# Fitting a nanobody to an acyl carrier protein

The site on this acyl carrier protein from Micrococcales mixed exposed hydrocarbon with charged groups, mostly carboxylates. A binder had to cover the greasy side chains without stripping water from charges it could not pair.

Target sequence: MTVDRRRILAELPLPLGPDAGELDAIRMAIALEDACGVTLPEDAIDVVHLGRSEAIESLLCTLAGGERCAAS

Starting nanobody: QVQLQESGGGLVQAGGSLRVSCAASGRRLRLYAVAWFRQAPGKEREFLAAMSIEGNTEYGDSVRGRFTISRDYAKNSVDLQLDGLRPEDTAVYYCAAYRSLEPSPNEDEYHYWGQGTQVTVSS

Predicted starting complex, target first:
């Protein structure tokens, strides 16, 4: 039984607000790595990649080696 | 992932100072809590200082007031200034890192370690 990524994202404080900075992105990265059991690439630890659920879903799909997230 | 390398160790007389540096490659240290430990031959590893991602610091009781941890973002390093050195400070000094918002004195929390730098304090 795997952890449902959609449920994880629903529990996170997303989207990050307009004043969000690098520390907010780092907090999100730690939460995602803990919840999903992944290690995020360093160049993905910023507000652009981690500030919205849609962006996070795309990133996690890429890390899993999948391309389907872009097509849906 | 992050690869750590310590430098700045050497021989110094008692009462002297050294600055040891922990430089990282592969990853930016600002993304990690970073700590310094030391180990003398035949002794257990001892916590010295830690700095969280947010800049919060914690010091071991034996070095509080003598050692100062700081970050240098331009060099991607975390430094430990060693002042008032004594022969008892002779040890290999290690830096360590892990992904956390909080510093920790517990060596078991740290996932990445450098190879260490020797500090020797003569009387």
């Amino acid at each position: 039984m795997t952890v449902d990524r959609r449920r994880i994202l629903a529990e996170l404080p997303l989207p990050l607000g307009p004043d969000a900075g690098e520390l907010d992105a780092i907090r999100m990265a730690i939460a995602l790595e803990d919840a999903c059991g992944v290690t995020l690439p360093e160049d993905a630890i910023d507000v652009v990649h981690l500030g919205r659920s849609e962006a996070i879903e795309s990133l996690l799909c890429t890390l899993a080696g999948g391309e389907r997230c872009a097509a849906s | 992932q992050v690869q750590l390398q310590e430098s700045g160790g050497g021989l110094v007389q008692a009462g002297g100072s050294l600055r040891v540096s922990c430089a990282a490659s592969g990853r930016r240290l600002r993304l990690y809590a970073v700590a310094w430990f030391r180990q003398a031959p035949g002794k257990e590893r001892e916590f010295l200082a830690a700095m969280s991602i947010e800049g919060n610091t914690e010091y071991g009781d034996s070095v509080r007031g003598r050692f100062t941890i700081s970050r240098d973002y331009a060099k991607n390093s975390v430094d430990l200034q060693l002042d008032g050195l004594r022969p008892e400070d002779t040890a290999v000094y290690y830096c360590a890192a892990y992904r956390s918002l909080e510093p920790s004195p517990n060596e078991d929390e740290y996932h990445y370690w450098g190879q260490g730098t020797q500090v020797t304090v003569s009387s």

Structures and changes in binding were all computed, with nothing measured in the lab. Numbering ran sequentially along each chain rather than by an antibody scheme. Each candidate carried swaps in the binder and was compared with the baseline, the best design up to then.

## 1. p.Arg28Lys + p.Arg30Lys + p.Arg99Tyr

The binder's Arg28 and Arg30, in CDR1, and Arg99, in CDR3, formed salt bridges with target Glu42, Glu22 and Glu33, respectively. The variant was predicted to lose affinity. No reliable pose emerged, but tyrosine's lack of charge offered one possible explanation.

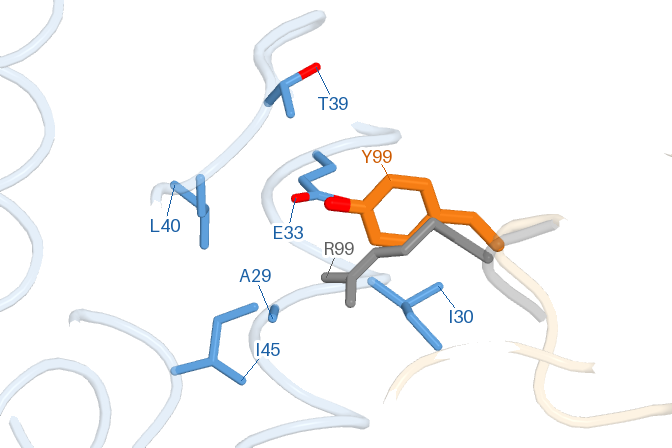
p.Arg99Tyr overlaid on the earlier pose near target Ile30 and Glu33, with the old side chain gray, the new orange and target residues blue. These views use one predicted model apiece and draw its polar contacts as dashes; some don't hold up in repeat predictions, and the text doesn't count them.

## 2. p.Arg28Glu + p.Glu54Leu + p.Ser100Trp

Binder Arg28 paired with target Glu42, Glu54 in CDR2 touched target Leu23 and paired with target Arg27, and Ser100 grazed target Ile30. These swaps lowered predicted affinity. The complex was unresolved, though an acid facing target Glu42 would plausibly be repelled.

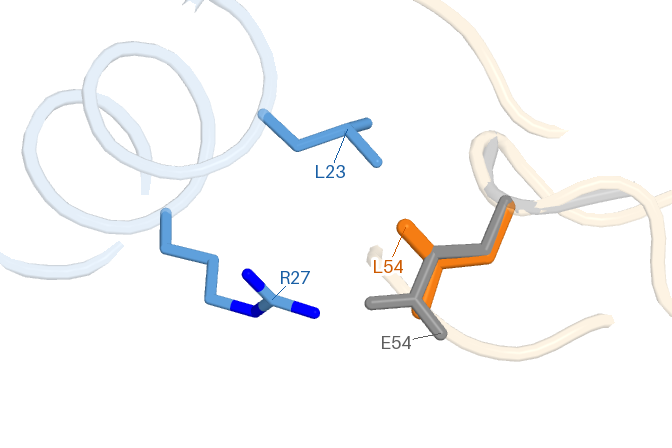
p.Glu54Leu overlaid on the earlier pose by target Leu23 and Arg27.

## 3. p.Arg27Leu + p.Ile53Thr

Binder Arg27 hydrogen-bonded to the target's Leu40 backbone and leaned on its Glu42, while Ile53 rested on target Ile26. Modelled affinity probably stayed level, and the baseline stood. Leu27 only brushed target Glu42 and Thr53 lost contact. Perhaps compensating, binder Tyr32 reached target Glu42 and Arg99 took over the backbone bond.

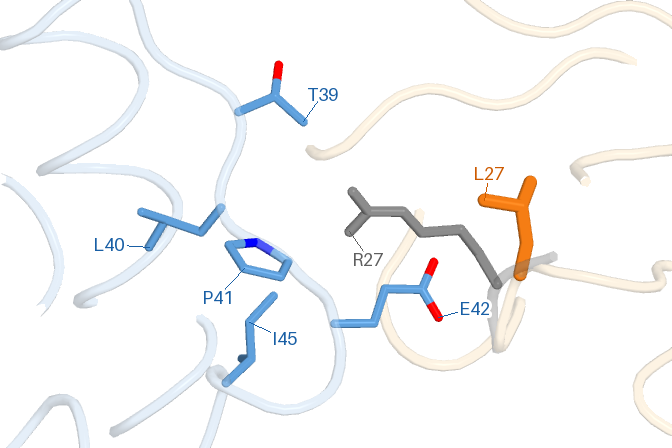
p.Arg27Leu beside target Leu40 and Glu42.

## 4. p.Arg30Leu + p.Glu54Tyr + p.Ser100Trp

The binder's Arg30 and Glu54 paired with target Glu22 and Arg27, and its Ser100 skimmed target Ile30. The variant was expected to bind worse. Without a dependable pose, I could only suspect the two forfeited salt bridges or tryptophan's bulk.

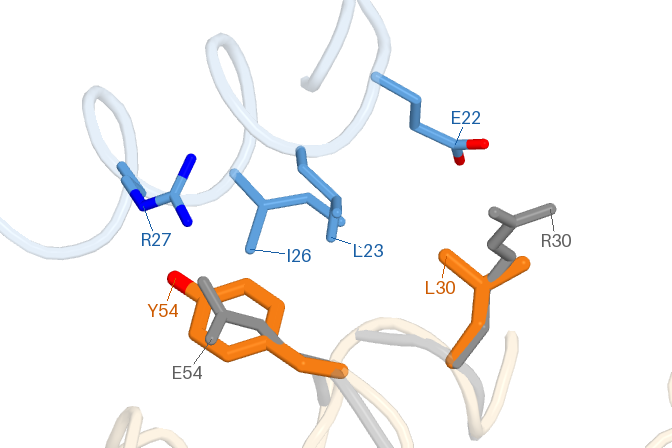
p.Arg30Leu + p.Glu54Tyr overlaid on the earlier pose near target Glu22 and Arg27.

## 5. p.Leu31Ile + p.Glu58Tyr + p.Pro103Ala

Binder Leu31, in CDR1, lay against target Ile26, Glu42 and Ile45; Glu58 and Pro103 made no lasting contact. The variant was predicted to gain considerable affinity and became the baseline.

Ile31 sat on target Ile26 and Ile30. Binder Arg27 left target Glu42 for Thr39 and a salt bridge with Glu33, binder Arg30 reached target Ile26, and binder Arg28 lost its backbone bond to target Glu42. Isoleucine branches closer to the backbone than leucine and may have reseated the loop, although the two noncontacting swaps could have contributed.

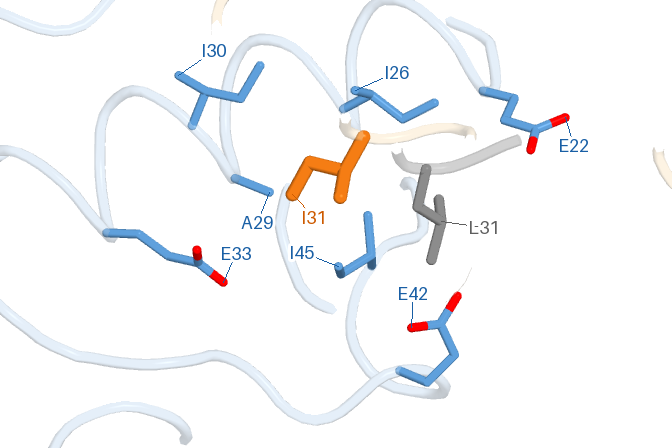
p.Leu31Ile among target Ile26, Ile30, Glu42 and Ile45.

## 6. p.Ile31Leu + p.Ser100Ala + p.Pro105Thr

Binder Ile31 covered target Ile26 and Ile30, Ser100 grazed the latter, and Pro105 stood clear. Together these swaps reduced computed affinity. Leu31 resumed its original contacts, and binder Arg30 lost a salt bridge to target Glu42 and a bond to the target's Ile45 backbone. This suggested that position 31 governed its neighbour's placement.

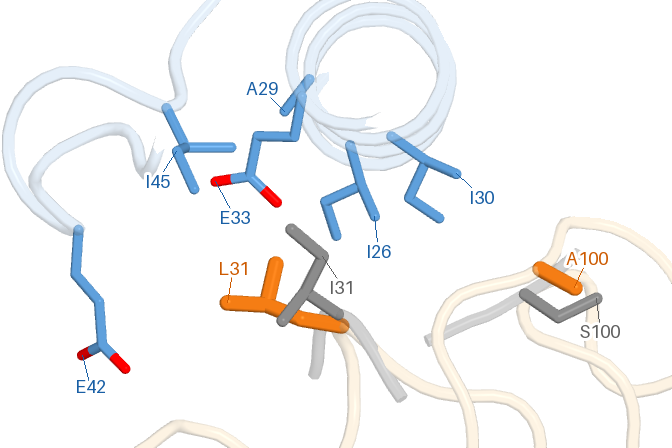
p.Ile31Leu + p.Ser100Ala near target Ile26, Ile30 and Ile45.

## 7. p.Ile31Tyr + p.Arg99His

Binder Ile31 lay on target Ile26 and Ile30, and Arg99 bridged target Glu33 and Asp34 while touching Ile30. Predicted affinity probably sank below the baseline. Tyr31 sat where leucine had, and binder Arg30 again lost its links to target Glu42 and Ile45. His99, likely uncharged, offered only hydrogen bonds to the two acids. Either swap could have been costly.

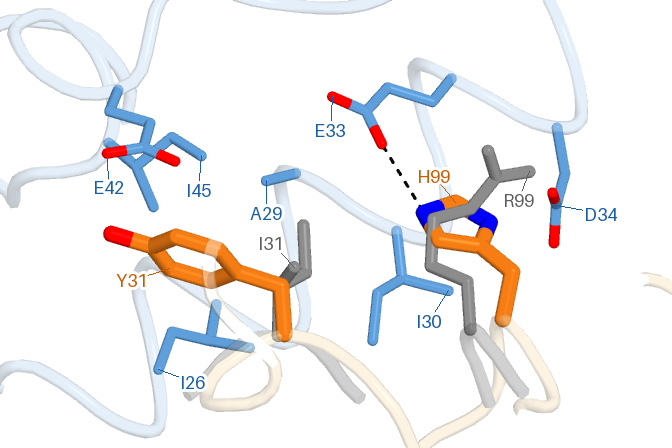
p.Ile31Tyr + p.Arg99His with target Ile26, Glu33 and Asp34.

## 8. p.Ile53Phe + p.Glu54Asp

In CDR2, Ile53 touched target Ile26 and Glu54 paired with target Arg27. The variant bound better in the prediction, and both swaps were kept. Phe53 spread over target Ile26, Arg27 and Ile30, while the shorter Asp54 traded the salt bridge for contact with target Leu23. Broader coverage of the helix may have outweighed the lost ion pair.

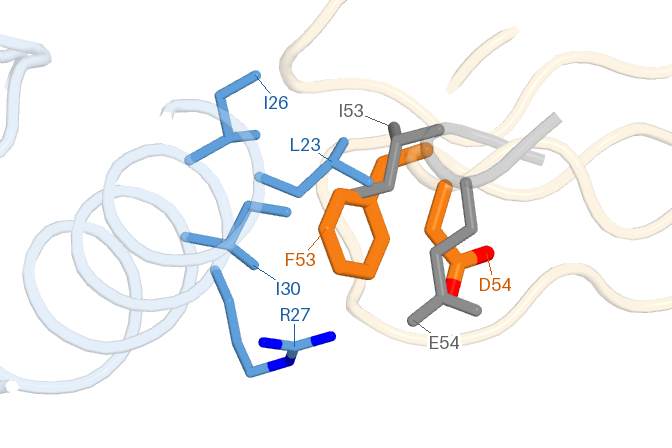
p.Ile53Phe + p.Glu54Asp against target Leu23, Ile26, Arg27 and Ile30.

## 9. p.Arg28Lys + p.Tyr98Arg + p.Ser100Ala

Binder Arg28 rested on target Glu42, Tyr98 had no steady partner, and Ser100 brushed target Ile30. The variant was predicted to lose much affinity. The swapped positions kept their contacts, but binder Arg99 let go of target Ile30 and Asp34. Changing its immediate neighbours may have displaced it.

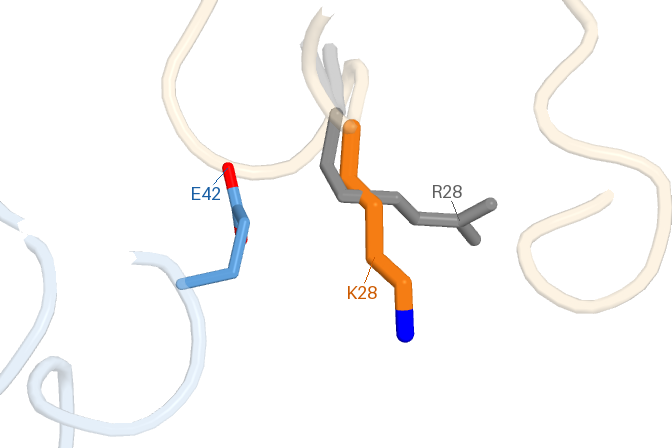
p.Arg28Lys beside target Glu42.

## 10. p.Ile31Leu + p.Ala33Ser + p.Leu101Phe

Binder Ile31 now touched target Ala29 and Ile30, Ala33 stayed off the target, and Leu101 in CDR3 lay on target Arg27 and Ile30. These swaps cut modelled affinity sharply. No trustworthy pose remained; Leu31 was again a suspect, alongside possible crowding by Phe101.

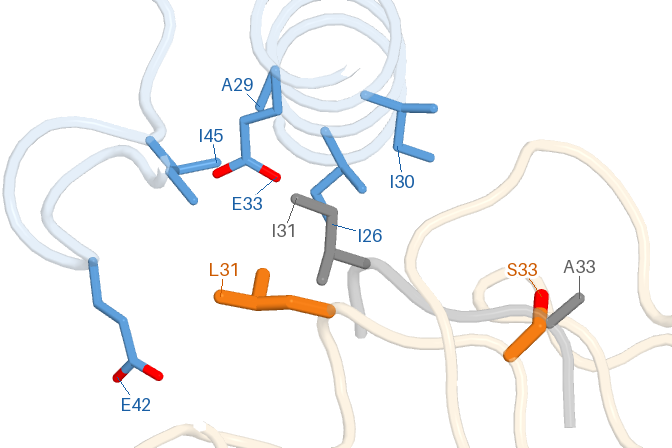
p.Ile31Leu + p.Ala33Ser near target Ile26, Ala29 and Ile30.

## 11. p.Phe53Gly + p.Asp54Arg + p.Ser100Ala

Binder Phe53 covered target Ile26, Arg27 and Ile30, Asp54 touched target Leu23, and Ser100 sat at the margin. Computed affinity probably fell far below the baseline. Placement was uncertain, but glycine offered no side chain for packing, and Arg54 might have been repelled by target Arg27.

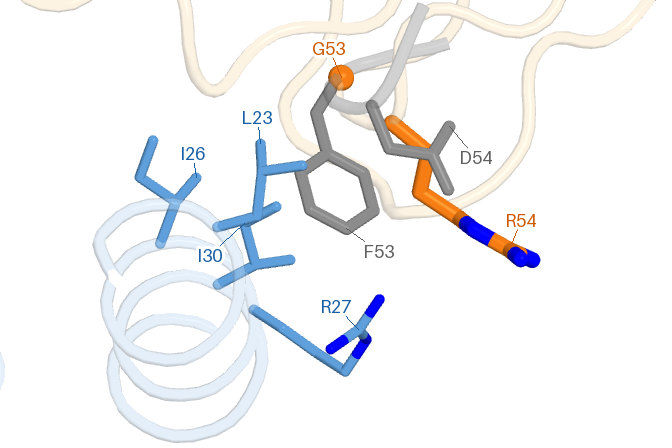
p.Phe53Gly + p.Asp54Arg overlaid on the earlier pose by target Leu23, Ile26 and Arg27.

## 12. p.Arg28Lys + p.Glu109Asp

Binder Arg28 leaned on target Glu42, and Glu109 in CDR3 lacked a partner. The variant was expected to bind about equally, leaving the baseline unchanged. Lys28, also long and positive, preserved the contact. That pointed to the CDR3 swaps as the likelier trouble in candidate 9.

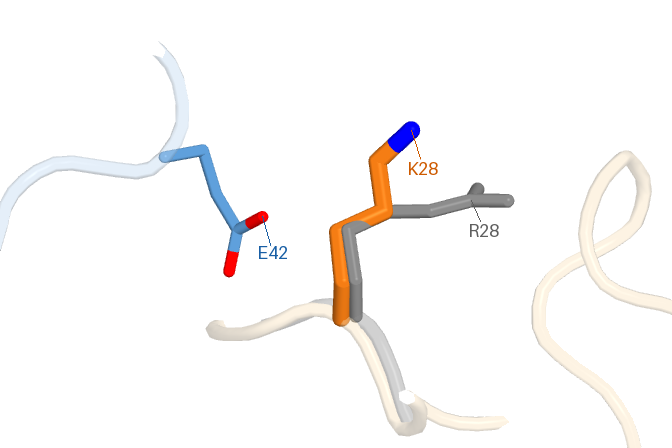
p.Arg28Lys next to target Glu42.

## 13. p.Arg27Asn + p.Ile31Thr + p.Ser100Asn

Binder Arg27 engaged target Glu33 and the Leu40 backbone, Ile31 rested on target Ala29 and Ile30, and Ser100 skimmed the latter. The variant was predicted to suffer a large affinity loss. No pose was convincing. Asparagine lacks arginine's charge and reach, and threonine's hydroxyl might have suited the hydrophobic patch poorly.

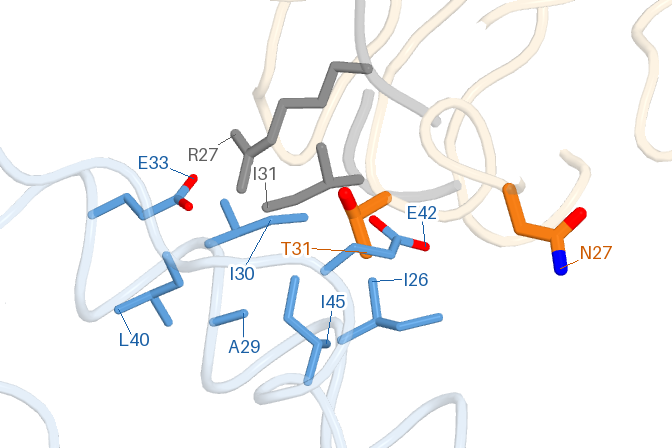
p.Arg27Asn + p.Ile31Thr near target Ile30, Glu33 and Leu40.

## 14. p.Arg28Lys + p.Ser100Thr + p.Leu101Gly

Binder Arg28 touched target Glu42, Ser100 grazed target Ile30, and Leu101 lay across target Arg27 and Ile30. The combination greatly lowered predicted affinity and left the pose undefined. Since Lys28 had been tolerated, I suspected CDR3, where branching at 100 or glycine's flexibility could have altered the loop.

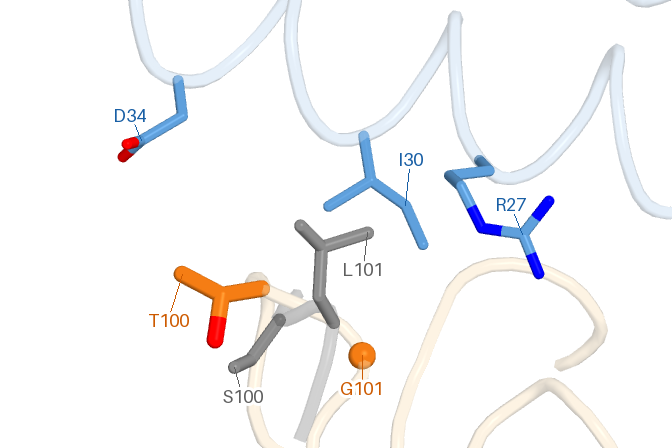
p.Ser100Thr + p.Leu101Gly overlaid on the earlier pose by target Arg27, Ile30 and Asp34.

## 15. p.Ile31Leu + p.Ser100Ala

Binder Ile31 sat on target Ala29 and Ile30, with Ser100 just reaching Ile30. Modelled affinity probably dropped well below the baseline. No credible pose survived these conservative swaps. Both had also appeared in candidate 6, so their effects could not be separated.

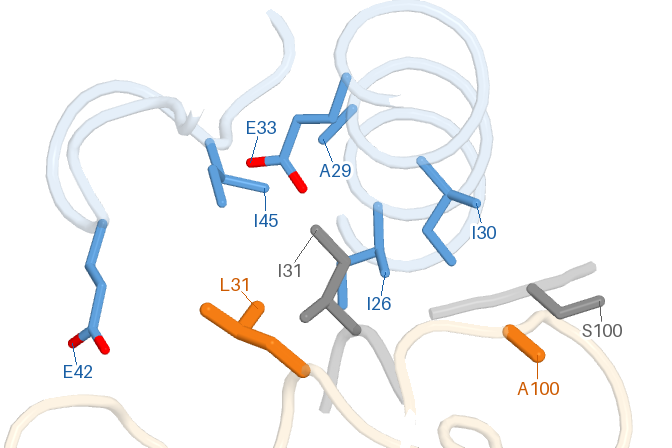
p.Ile31Leu + p.Ser100Ala around target Ala29 and Ile30.

## 16. p.Arg99Pro + p.Ser100Arg + p.Leu101Ser

Binder Arg99 paired with target Glu33 and Asp34, Ser100 brushed target Ile30, and Leu101 touched target Arg27 and Ile30. The variant bound much worse in the prediction. Its placement was unreliable, but proline could form neither salt bridge and would have constrained the backbone.

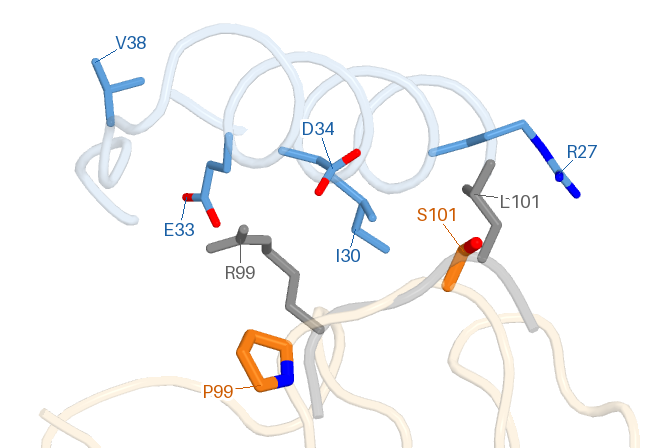
p.Arg99Pro + p.Leu101Ser near target Arg27, Glu33 and Asp34.

## 17. p.Phe53Ile + p.Asn56Thr + p.Leu101Ser

Binder Phe53 and Leu101 both touched target Arg27 and Ile30, with Phe53 also on Ile26; Asn56 in CDR2 had no partner. The variant was predicted to gain affinity and became the baseline. Ile53 settled on target Leu23 and Ile26, Ser101 only skimmed its former partners, and Thr56 stayed clear. Less bulk may have eased the fit, though the contacts alone did not explain the gain.

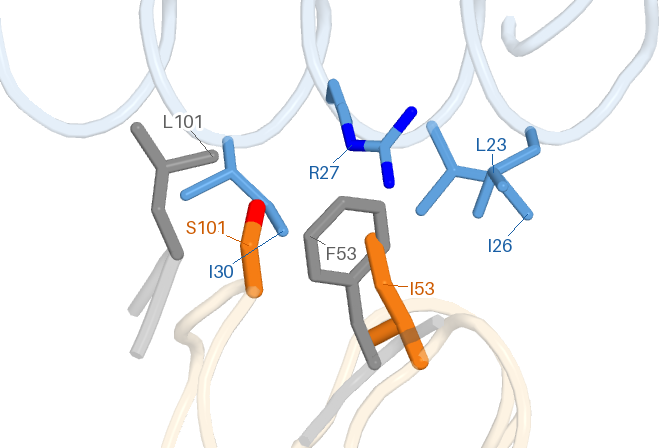
p.Phe53Ile + p.Leu101Ser along target Leu23, Ile26, Arg27 and Ile30.

## 18. p.Ile53Leu + p.Ser100Arg + p.Ser101Ala

Binder Ile53 covered target Leu23 and Ile26, both serines grazed target Ile30, and Ser101 also brushed target Arg27. These swaps markedly reduced computed affinity. Leu53 retained only target Leu23, which binder Asp54 no longer touched. CDR2 packing had apparently loosened, although the CDR3 swaps may have mattered despite their unchanged contacts.

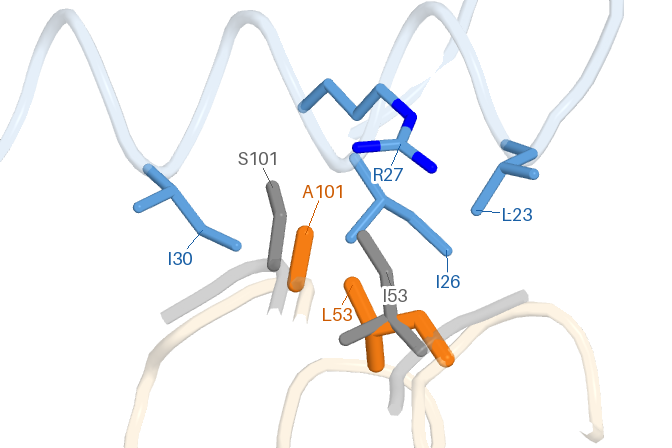
p.Ile53Leu + p.Ser101Ala beside target Leu23, Ile26 and Ile30.

## 19. p.Ile31Leu + p.Asp54Gly + p.Ser100Arg

Binder Ile31 touched target Ile26, Ala29 and Ile30, Asp54 met target Leu23, and Ser100 skimmed target Ile30. Predicted affinity probably ended far below the baseline. Arg100 gained a salt bridge with target Asp34, but Gly54 scarcely reached target Leu23, and Leu31 shifted toward target Glu42 and Ile45. Binder Arg30 lost its bonds to both their backbones, losses the new ion pair apparently could not offset.

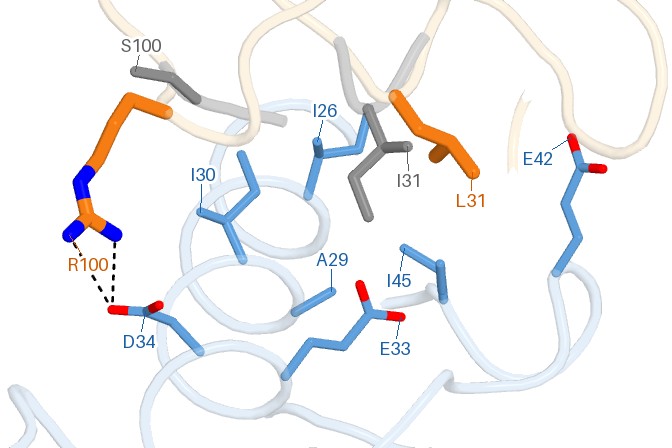
p.Ile31Leu + p.Ser100Arg with target Ile30, Asp34, Glu42 and Ile45.

## What the target wanted

Candidate 17 was the best overall, predicted to bind far better than the start, with a moderately confident interface. It carried p.Leu31Ile + p.Glu54Asp + p.Asn56Thr + p.Glu58Tyr + p.Leu101Ser + p.Pro103Ala.

Final sequence: QVQLQESGGGLVQAGGSLRVSCAASGRRLRIYAVAWFRQAPGKEREFLAAMSIDGTTYYGDSVRGRFTISRDYAKNSVDLQLDGLRPEDTAVYYCAAYRSSEASPNEDEYHYWGQGTQVTVSS

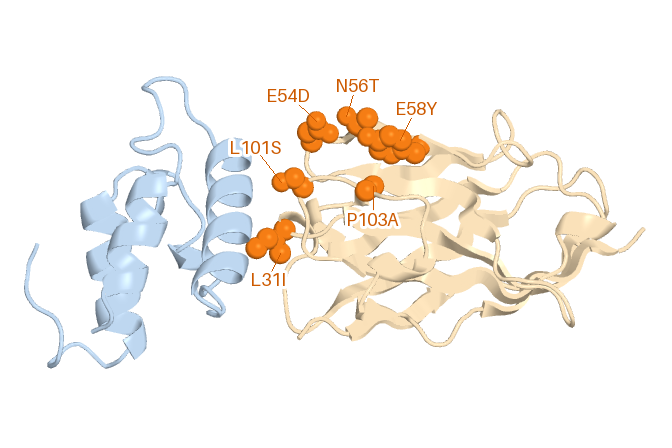
The final complex, with the target pale blue, the binder pale orange and side chains differing from the start as orange spheres.

The predictions favored a hydrophobic centre ringed by positive charge. Binder Ile31 covered target Ile26, Ala29 and Ile30, while Ile53 covered target Leu23 and Ile26, helped by Asp54 on Leu23. Binder Arg27 paired with target Glu33, Arg99 with target Glu33 and Asp34, and Arg30 with target Glu22 and Glu42, also bonding to the target backbone at Glu42 and Ile45. Binder position 28 accepted arginine or lysine, and serine sufficed at 101.

The predictions argued against removing the binder's Arg30 or Arg99, reversing the charge at 28 or 54, or treating leucine as equivalent to isoleucine at 31 or 53. Every candidate that replaced Ser100 also fared worse, despite its slight contact. Because swaps always came in groups, these preferences remained inferences.